Engineer: The binder covers a surface of helices, strands and connecting loops on a DUF4864 domain-containing protein from Actinomycetota.

The target: MKIYLPLICALLLSGCATSSPLSQLSEGDCTKSQQLLIKDHVSGQIDAIADQNWQKAYSFAAKSFQESIGLERFTQIISEQYVLLITNKGYTFDSCEIVGEQLVQKITVSGAKDDFRMTYRLTFEEERLGVVAAAVTQVSEDLAT

The starting minibinder, our first template: MIKLKDVDPKKINFLIAYIVEPGKAGTAILFDKDGNEIPVYLSKEEAANADEVFDELYKKRLQ

Backbone model:
Amino acid sequence: MKIYLPLICALLLSGCATSSPLSQLSEGDCTKSQQLLIKDHVSGQIDAIADQNWQKAYSFAAKSFQESIGLERFTQIISEQYVLLITNKGYTFDSCEIVGEQLVQKITVSGAKDDFRMTYRLTFEEERLGVVAAAVTQVSEDLAT
Amino acid sequence: MIKLKDVDPKKINFLIAYIVEPGKAGTAILFDKDGNEIPVYLSKEEAANADEVFDELYKKRLQ
Repeated sequence: MKIYLPLICALLLSGCATSSPLSQLSEGDCTKSQQLLIKDHVSGQIDAIADQNWQKAYSFAAKSFQESIGLERFTQIISEQYVLLITNKGYTFDSCEIVGEQLVQKITVSGAKDDFRMTYRLTFEEERLGVVAAAVTQVSEDLAT
Repeated sequence: MIKLKDVDPKKINFLIAYIVEPGKAGTAILFDKDGNEIPVYLSKEEAANADEVFDELYKKRLQ
């Protein structure tokens, strides 16, 4: 009786060359994979702002933004102009579009008396999402009846 | 304060911070590539169409 001993070859190198869904952007609606990544990133920053965890909130900004604007100035801008994010009562994600090199995420932020339509703009730099702009584009009364 | 349409898009960093109200002129704070703040005026029409206005600004930045 002969026993054949199989050659144990080295495991295949699993080249986990994972392309991010954000590595190549086509203008138009975000894909579902892109939407999930953008939602995670934007919600992470807003929740950090609501906790007044300024270093964490700043960590979501693009590296190019961080190279131009320090944590102290970032904190001052949010505290002076975006109190609605600090005190938010919730937020929802609306449309997501790719415009040029930017990912443009519209959200609705609930306040005590008003809802705020916001536009977040993000870039994908060095395989990393980063926030480069946030703006309030509309203020409306809460439609709760 | 300069008009938004007079801004050289190629000198702008990516941060735009503004709040607009329907039916009113607006303002925004842009940052240049050196981190300098550039406050800008938005006409009433620009404020009403701010998303499209800033989409175009960012597209011109790439040209």

How does it sit?

Analyst: Its first strand runs along a target strand, and its helix lies over neighbouring strands and a loop. All structures and binding effects here come from computation, not measurement.

Engineer: Substitutions are at binder positions, each mutant judged against the template, the best design so far. How does tyrosine 58 to glutamate compare?

Analyst: It probably outperforms the template, and replaces it. On the helix, Tyr58 rests against target Gln102. Glu58 also reaches Val99 and Gly100 and hydrogen-bonds to the Glu101 backbone, which may outweigh the nearby like charge.

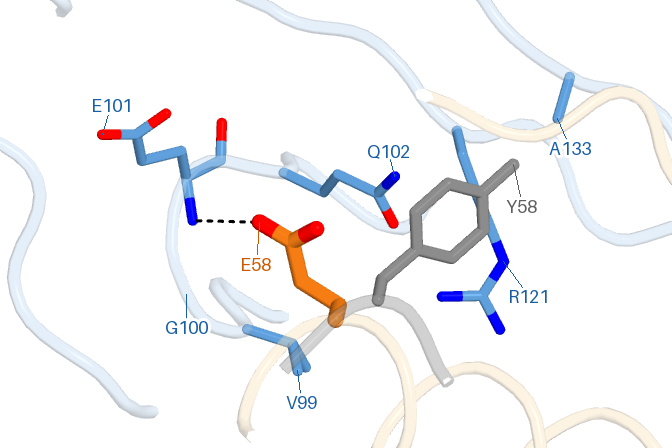
Tyrosine 58 to glutamate near Val99 through Gln102, with the old side chain gray, the new orange and target residues blue. Each close-up shows one of several predicted models, with close polar atoms joined by dashes; the description keeps to bonds found in a majority of the models.

Engineer: Does glutamate 58 to asparagine reduce predicted binding?

Analyst: Yes, it is predicted to. Asn58 hydrogen-bonds to target Gln102 but loses Val99, Gly100 and the Glu101 backbone bond, perhaps because it is shorter.

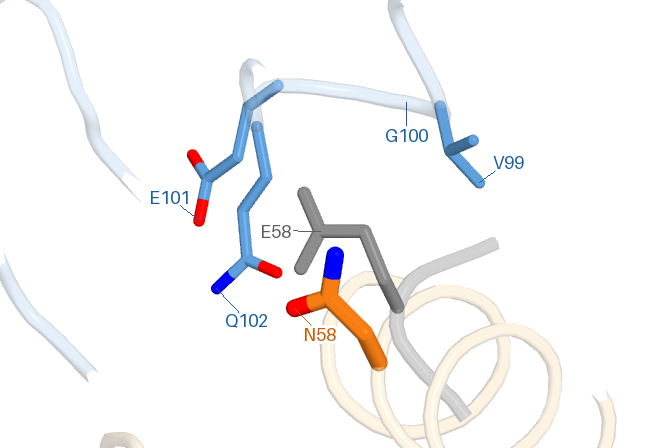
Glutamate 58 to asparagine beside target Val99 through Gln102.

Engineer: Would glutamate 58 to lysine be expected to raise or lower binding?

Analyst: Lower it sharply, most likely. No reliable pose emerges. Lysine might seem to suit target Glu101, but it cannot accept a backbone hydrogen bond, and target Arg121 could repel it.

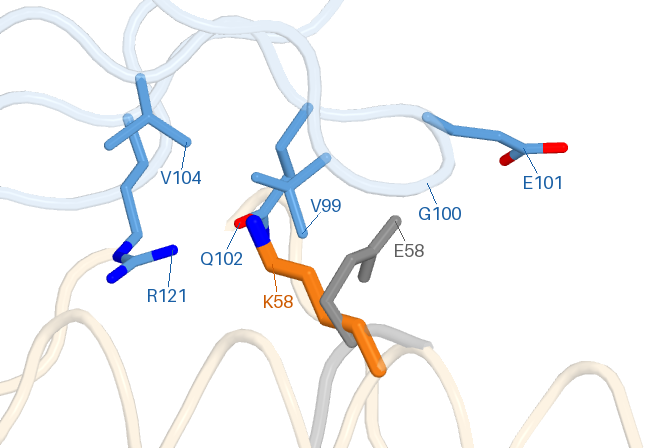
Glutamate 58 to lysine, overlaid on the template's pose, near target Glu101, Gln102 and Arg121.

Engineer: Evaluate isoleucine 29 to glutamine with aspartate 51 to glutamate.

Analyst: The pair probably underperforms the template. On the second strand, Ile29 grazes target Arg73, while Gln29 has no lasting contact. On the helix, Glu51 keeps the Lys106 salt bridge and Thr119 hydrogen bond but loses the backbone bond to Arg121. The binder shifts, and either substitution could be responsible.

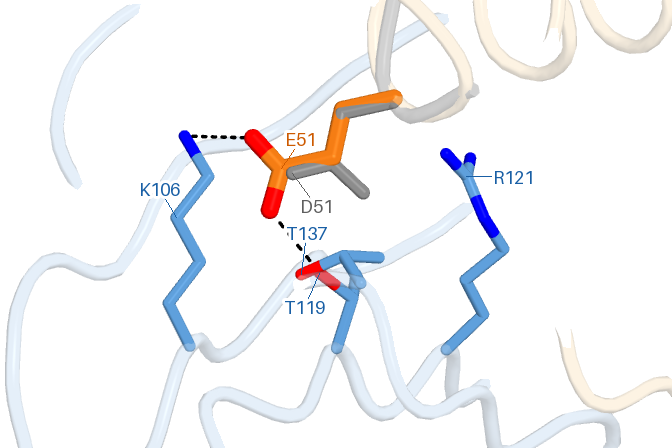
Aspartate 51 to glutamate among target Lys106, Thr119 and Arg121.

Engineer: Does valine 20 to threonine with leucine 62 to isoleucine reduce computed binding?

Analyst: No, predicted binding increases, and both carry forward. On the first strand, position 20 trades faint contact with target Val136 and Thr137 for faint contact with Val139. On the helix, Ile62 covers Gly100 and Glu101 as leucine does. Binder Asn13 regains a hydrogen bond to Ser68, but the contacts give no clear explanation.

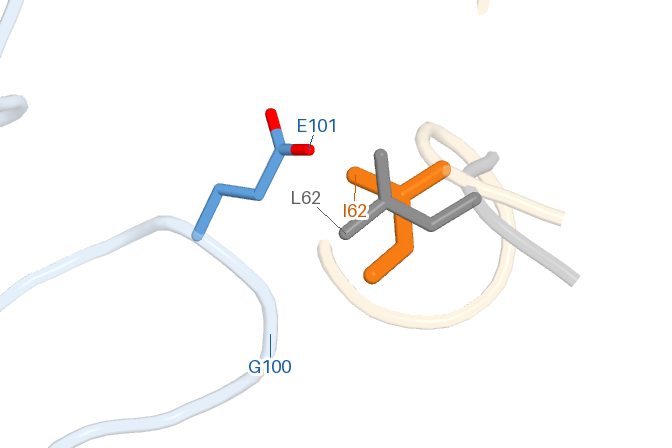
Leucine 62 to isoleucine beside target Gly100 and Glu101.

Engineer: Would asparagine 13 to lysine with alanine 17 to glycine raise or lower predicted binding?

Analyst: Raise it, most likely, so both join the template. On the first strand, Lys13 keeps the hydrogen bond to target Ser68 but drops one to the Ser64 backbone. Gly17 gives up alanine's Ala135 contact and Val136 backbone bond, while binder Ile16 and Tyr18 gain backbone bonds to Ala134 and Val136. The strands may pair better, though neither substitution is isolated.

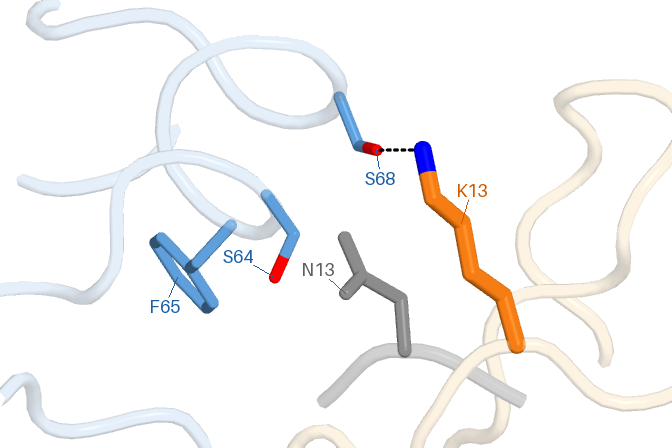
Asparagine 13 to lysine near target Ser64, Phe65 and Ser68.

Engineer: How does leucine 15 to alanine with isoleucine 19 to leucine compare?

Analyst: It probably falls short of the template. On the first strand, Leu15 sits against target Ala133, and Ile19 against Gln81 and Val136. Both replacements make only glancing contact, so lost packing at either site could explain it.

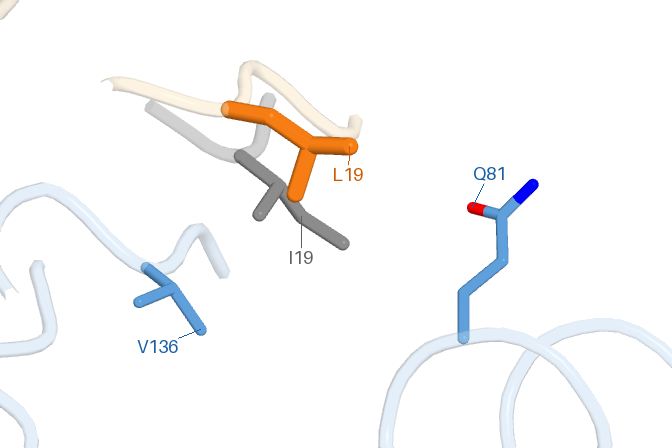
Isoleucine 19 to leucine near target Gln81 and Val136.

Engineer: Does threonine 20 to aspartate reduce modelled binding?

Analyst: Yes, in the prediction. In this template, Thr20 hydrogen-bonds to the backbone of target Val136 and Gln138. Asp20 only brushes Val139, and the backbone bonds of binder Ile16 and Tyr18 vanish too. Aspartate is a poor strand former, which may loosen the pairing.

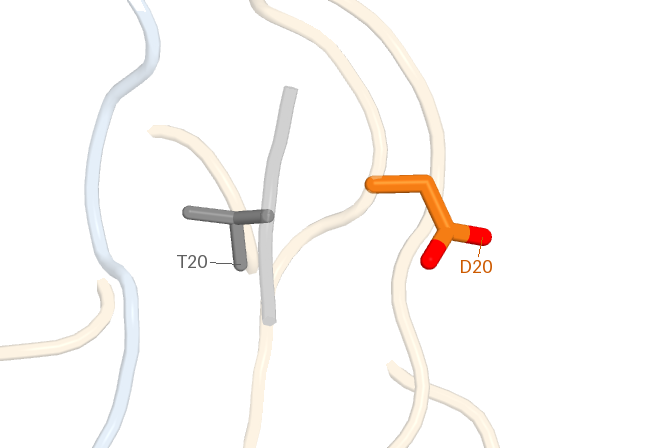
Threonine 20 to aspartate, the old binder overlaid on the new pose, with no target residue close enough to draw.

Engineer: Would isoleucine 29 to leucine be expected to raise or lower binding?

Analyst: Raise it, most likely, and it enters the template. Ile29 skims target Gln81, whereas Leu29 skims Arg73. Such marginal contacts do not explain the gain.

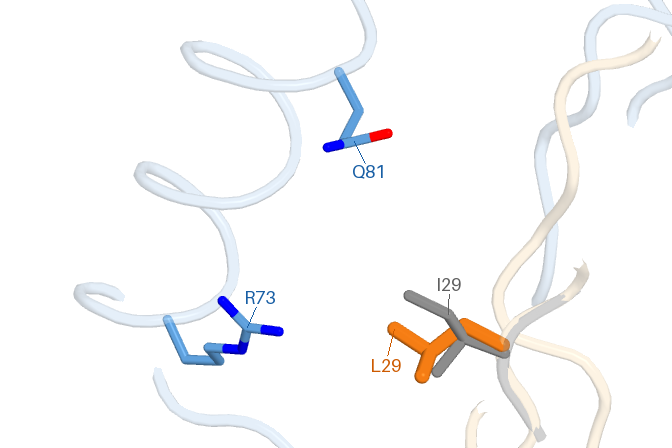
Isoleucine 29 to leucine near target Arg73 and Gln81.

Engineer: Evaluate phenylalanine 14 to leucine with isoleucine 19 to arginine.

Analyst: It probably performs far below the template. On the first strand, Phe14 spans target Phe65, Ser68 and Ile69, while the smaller leucine reaches only Phe65. Arg19 keeps Val136 and swaps packing against Gln81 for a hydrogen bond to its backbone. Reduced nonpolar contact at either position is a plausible cause.

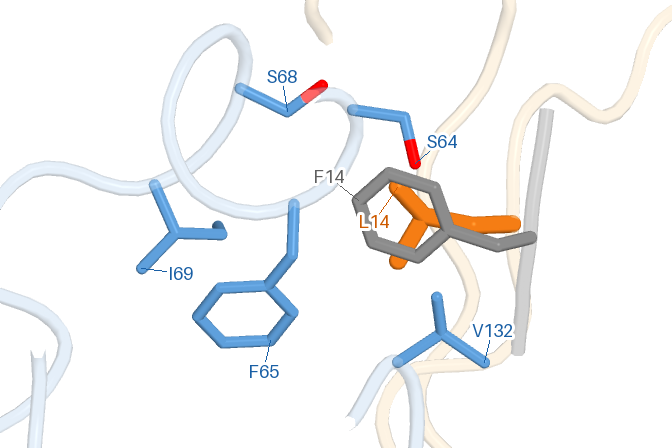
Phenylalanine 14 to leucine near target Phe65, Ser68 and Ile69.

Engineer: Does arginine 61 to lysine reduce predicted binding?

Analyst: Yes, it is expected to. On the helix, Arg61 just reaches target Glu101, while Lys61 makes no consistent contact. Arginine's longer reach may help beside that acid, though the evidence is thin.

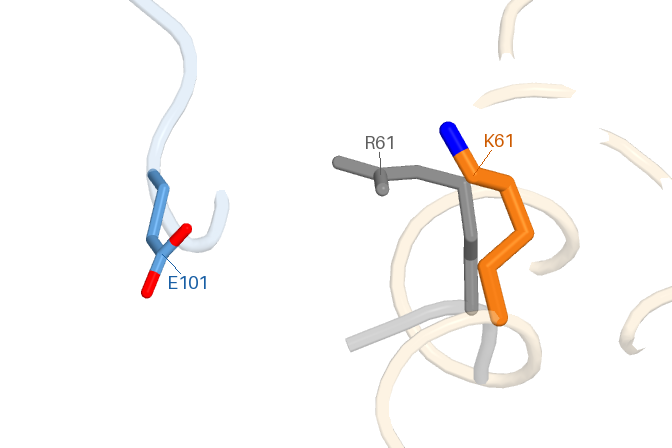
Arginine 61 to lysine near target Glu101.

Engineer: Would glutamate 58 to tyrosine with isoleucine 62 to leucine raise or lower computed binding?

Analyst: Lower it greatly, most likely. These restore the starting residues. Tyr58 hydrogen-bonds to target Gln102 instead of the Glu101 backbone, Leu62 keeps Glu101 but loses Gly100, and binder Lys59 leaves Val99. The helix seems to hold this loop less well, consistent with the earlier results at 58.

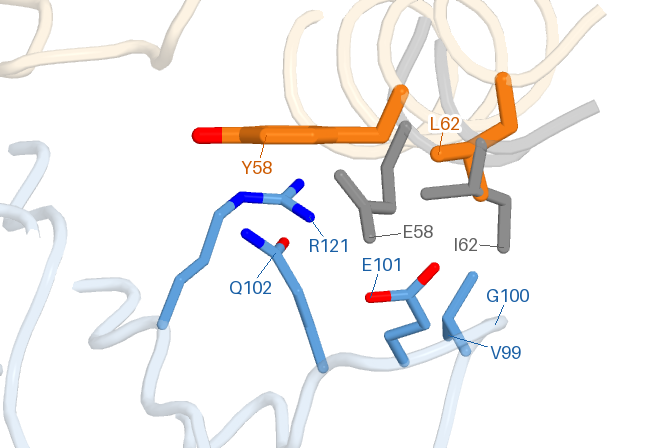
Glutamate 58 to tyrosine and isoleucine 62 to leucine beside target Val99 through Gln102.

Engineer: How does leucine 15 to glutamine with tyrosine 18 to phenylalanine compare?

Analyst: It probably trails the template badly. Polar Gln15 makes only light contacts in place of leucine's packing against target Ala133. On the same strand, Phe18 loses tyrosine's Ala135 packing and Val136 backbone bond, and binder Ile16 loses its bond to Ala134. Either substitution could be unsettling the pairing.

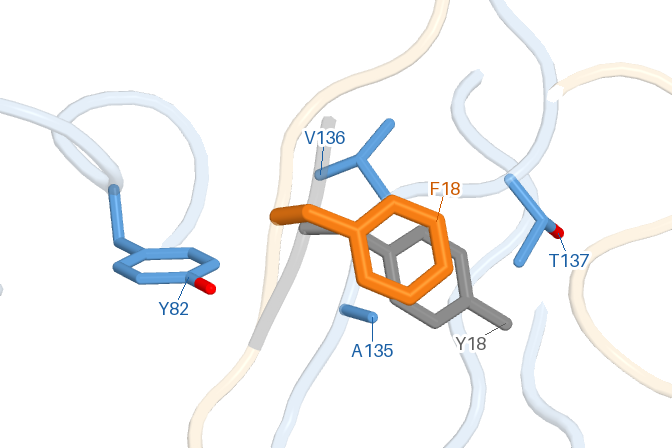
Tyrosine 18 to phenylalanine near target Tyr82, Ala135, Val136 and Thr137.

Engineer: Is phenylalanine 31 to leucine expected to reduce binding?

Analyst: No, predicted binding holds about level, and the template stays. On the second strand, Leu31 keeps target Ser68 but loses Ile69, and binder Phe14 loses both. Binder Lys13 gains Ser64 contacts and a salt bridge to Glu67, which may compensate.

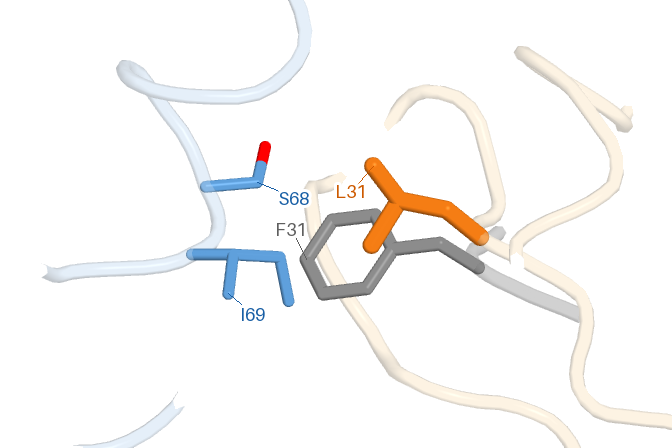
Phenylalanine 31 to leucine beside target Ser68 and Ile69.

Engineer: Would isoleucine 62 to asparagine be predicted to raise or lower binding?

Analyst: Lower it, most likely. Ile62 lies against target Gly100 and Glu101, while Asn62 scarcely meets Glu101. A nonpolar side chain seems to cover this loop better.

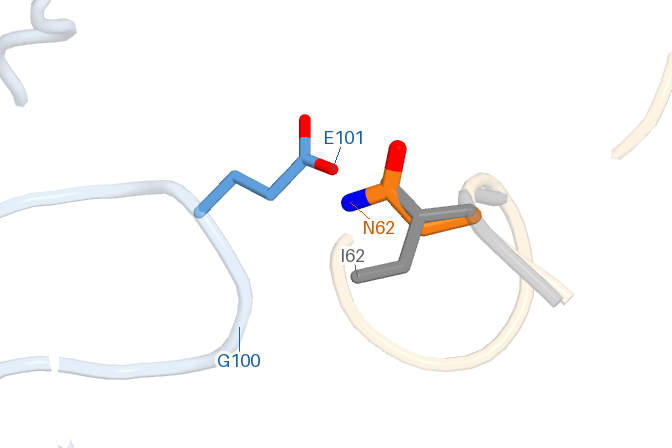
Isoleucine 62 to asparagine beside target Gly100 and Glu101.

Engineer: Evaluate leucine 15 to alanine with phenylalanine 54 to asparagine.

Analyst: It probably underperforms the template by a wide margin. Ala15 again loses the packing against target Ala133. On the helix, Phe54 only grazes Arg121, whereas Asn54 presses against it and hydrogen-bonds to Gln102. Removing two large nonpolar side chains may outweigh those additions, perhaps by loosening the binder's own fold.

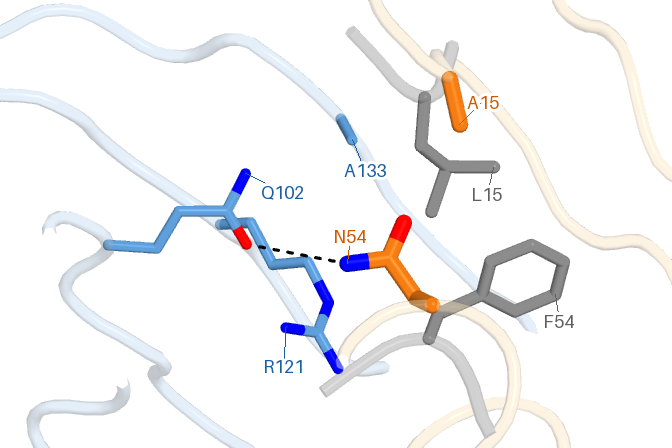
Leucine 15 to alanine and phenylalanine 54 to asparagine near target Gln102, Arg121 and Ala133.

Engineer: Which design is best overall?

Analyst: The one carrying Lys13, Gly17, Thr20, Leu29, Glu58 and Ile62, which is predicted to bind far better than the start, with a confidently modelled interface.

Its sequence: MIKLKDVDPKKIKFLIGYITEPGKAGTALLFDKDGNEIPVYLSKEEAANADEVFDELEKKRIQ

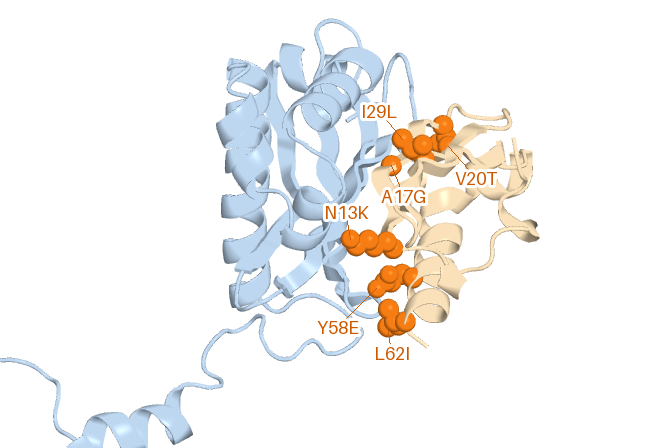
The final complex, target pale blue and binder pale orange, with side chains that differ from the start as orange spheres.

Engineer: What does this target want from a binder?

Analyst: The predictions favor a strand whose backbone pairs with target Ala134 and Val136, through binder Ile16, Tyr18 and Thr20. Around it, they favor large nonpolar side chains: Phe14 against target Phe65 and Ile69, Leu15 against Ala133, and Ile19 against Gln81 and Val136. Those side chains were changed only in pairs, so their individual importance is uncertain. Position 31 accepts phenylalanine or leucine, and 29 prefers leucine to isoleucine.

On the helix, they favor Glu58 bonding to the target's Glu101 backbone, nonpolar Ile62 over Gly100 and Glu101, and arginine rather than lysine at 61. The best design also keeps salt bridges from binder Glu37, Asp51 and Asp55 to target Arg73, Lys106 and Arg121, respectively, though none is tested alone.

The predictions argue against lysine at 58 most clearly among single substitutions, and also against asparagine or tyrosine there, aspartate at 20 and asparagine at 62. Every mutant that replaces Leu15 also fares worse, though always with a second substitution.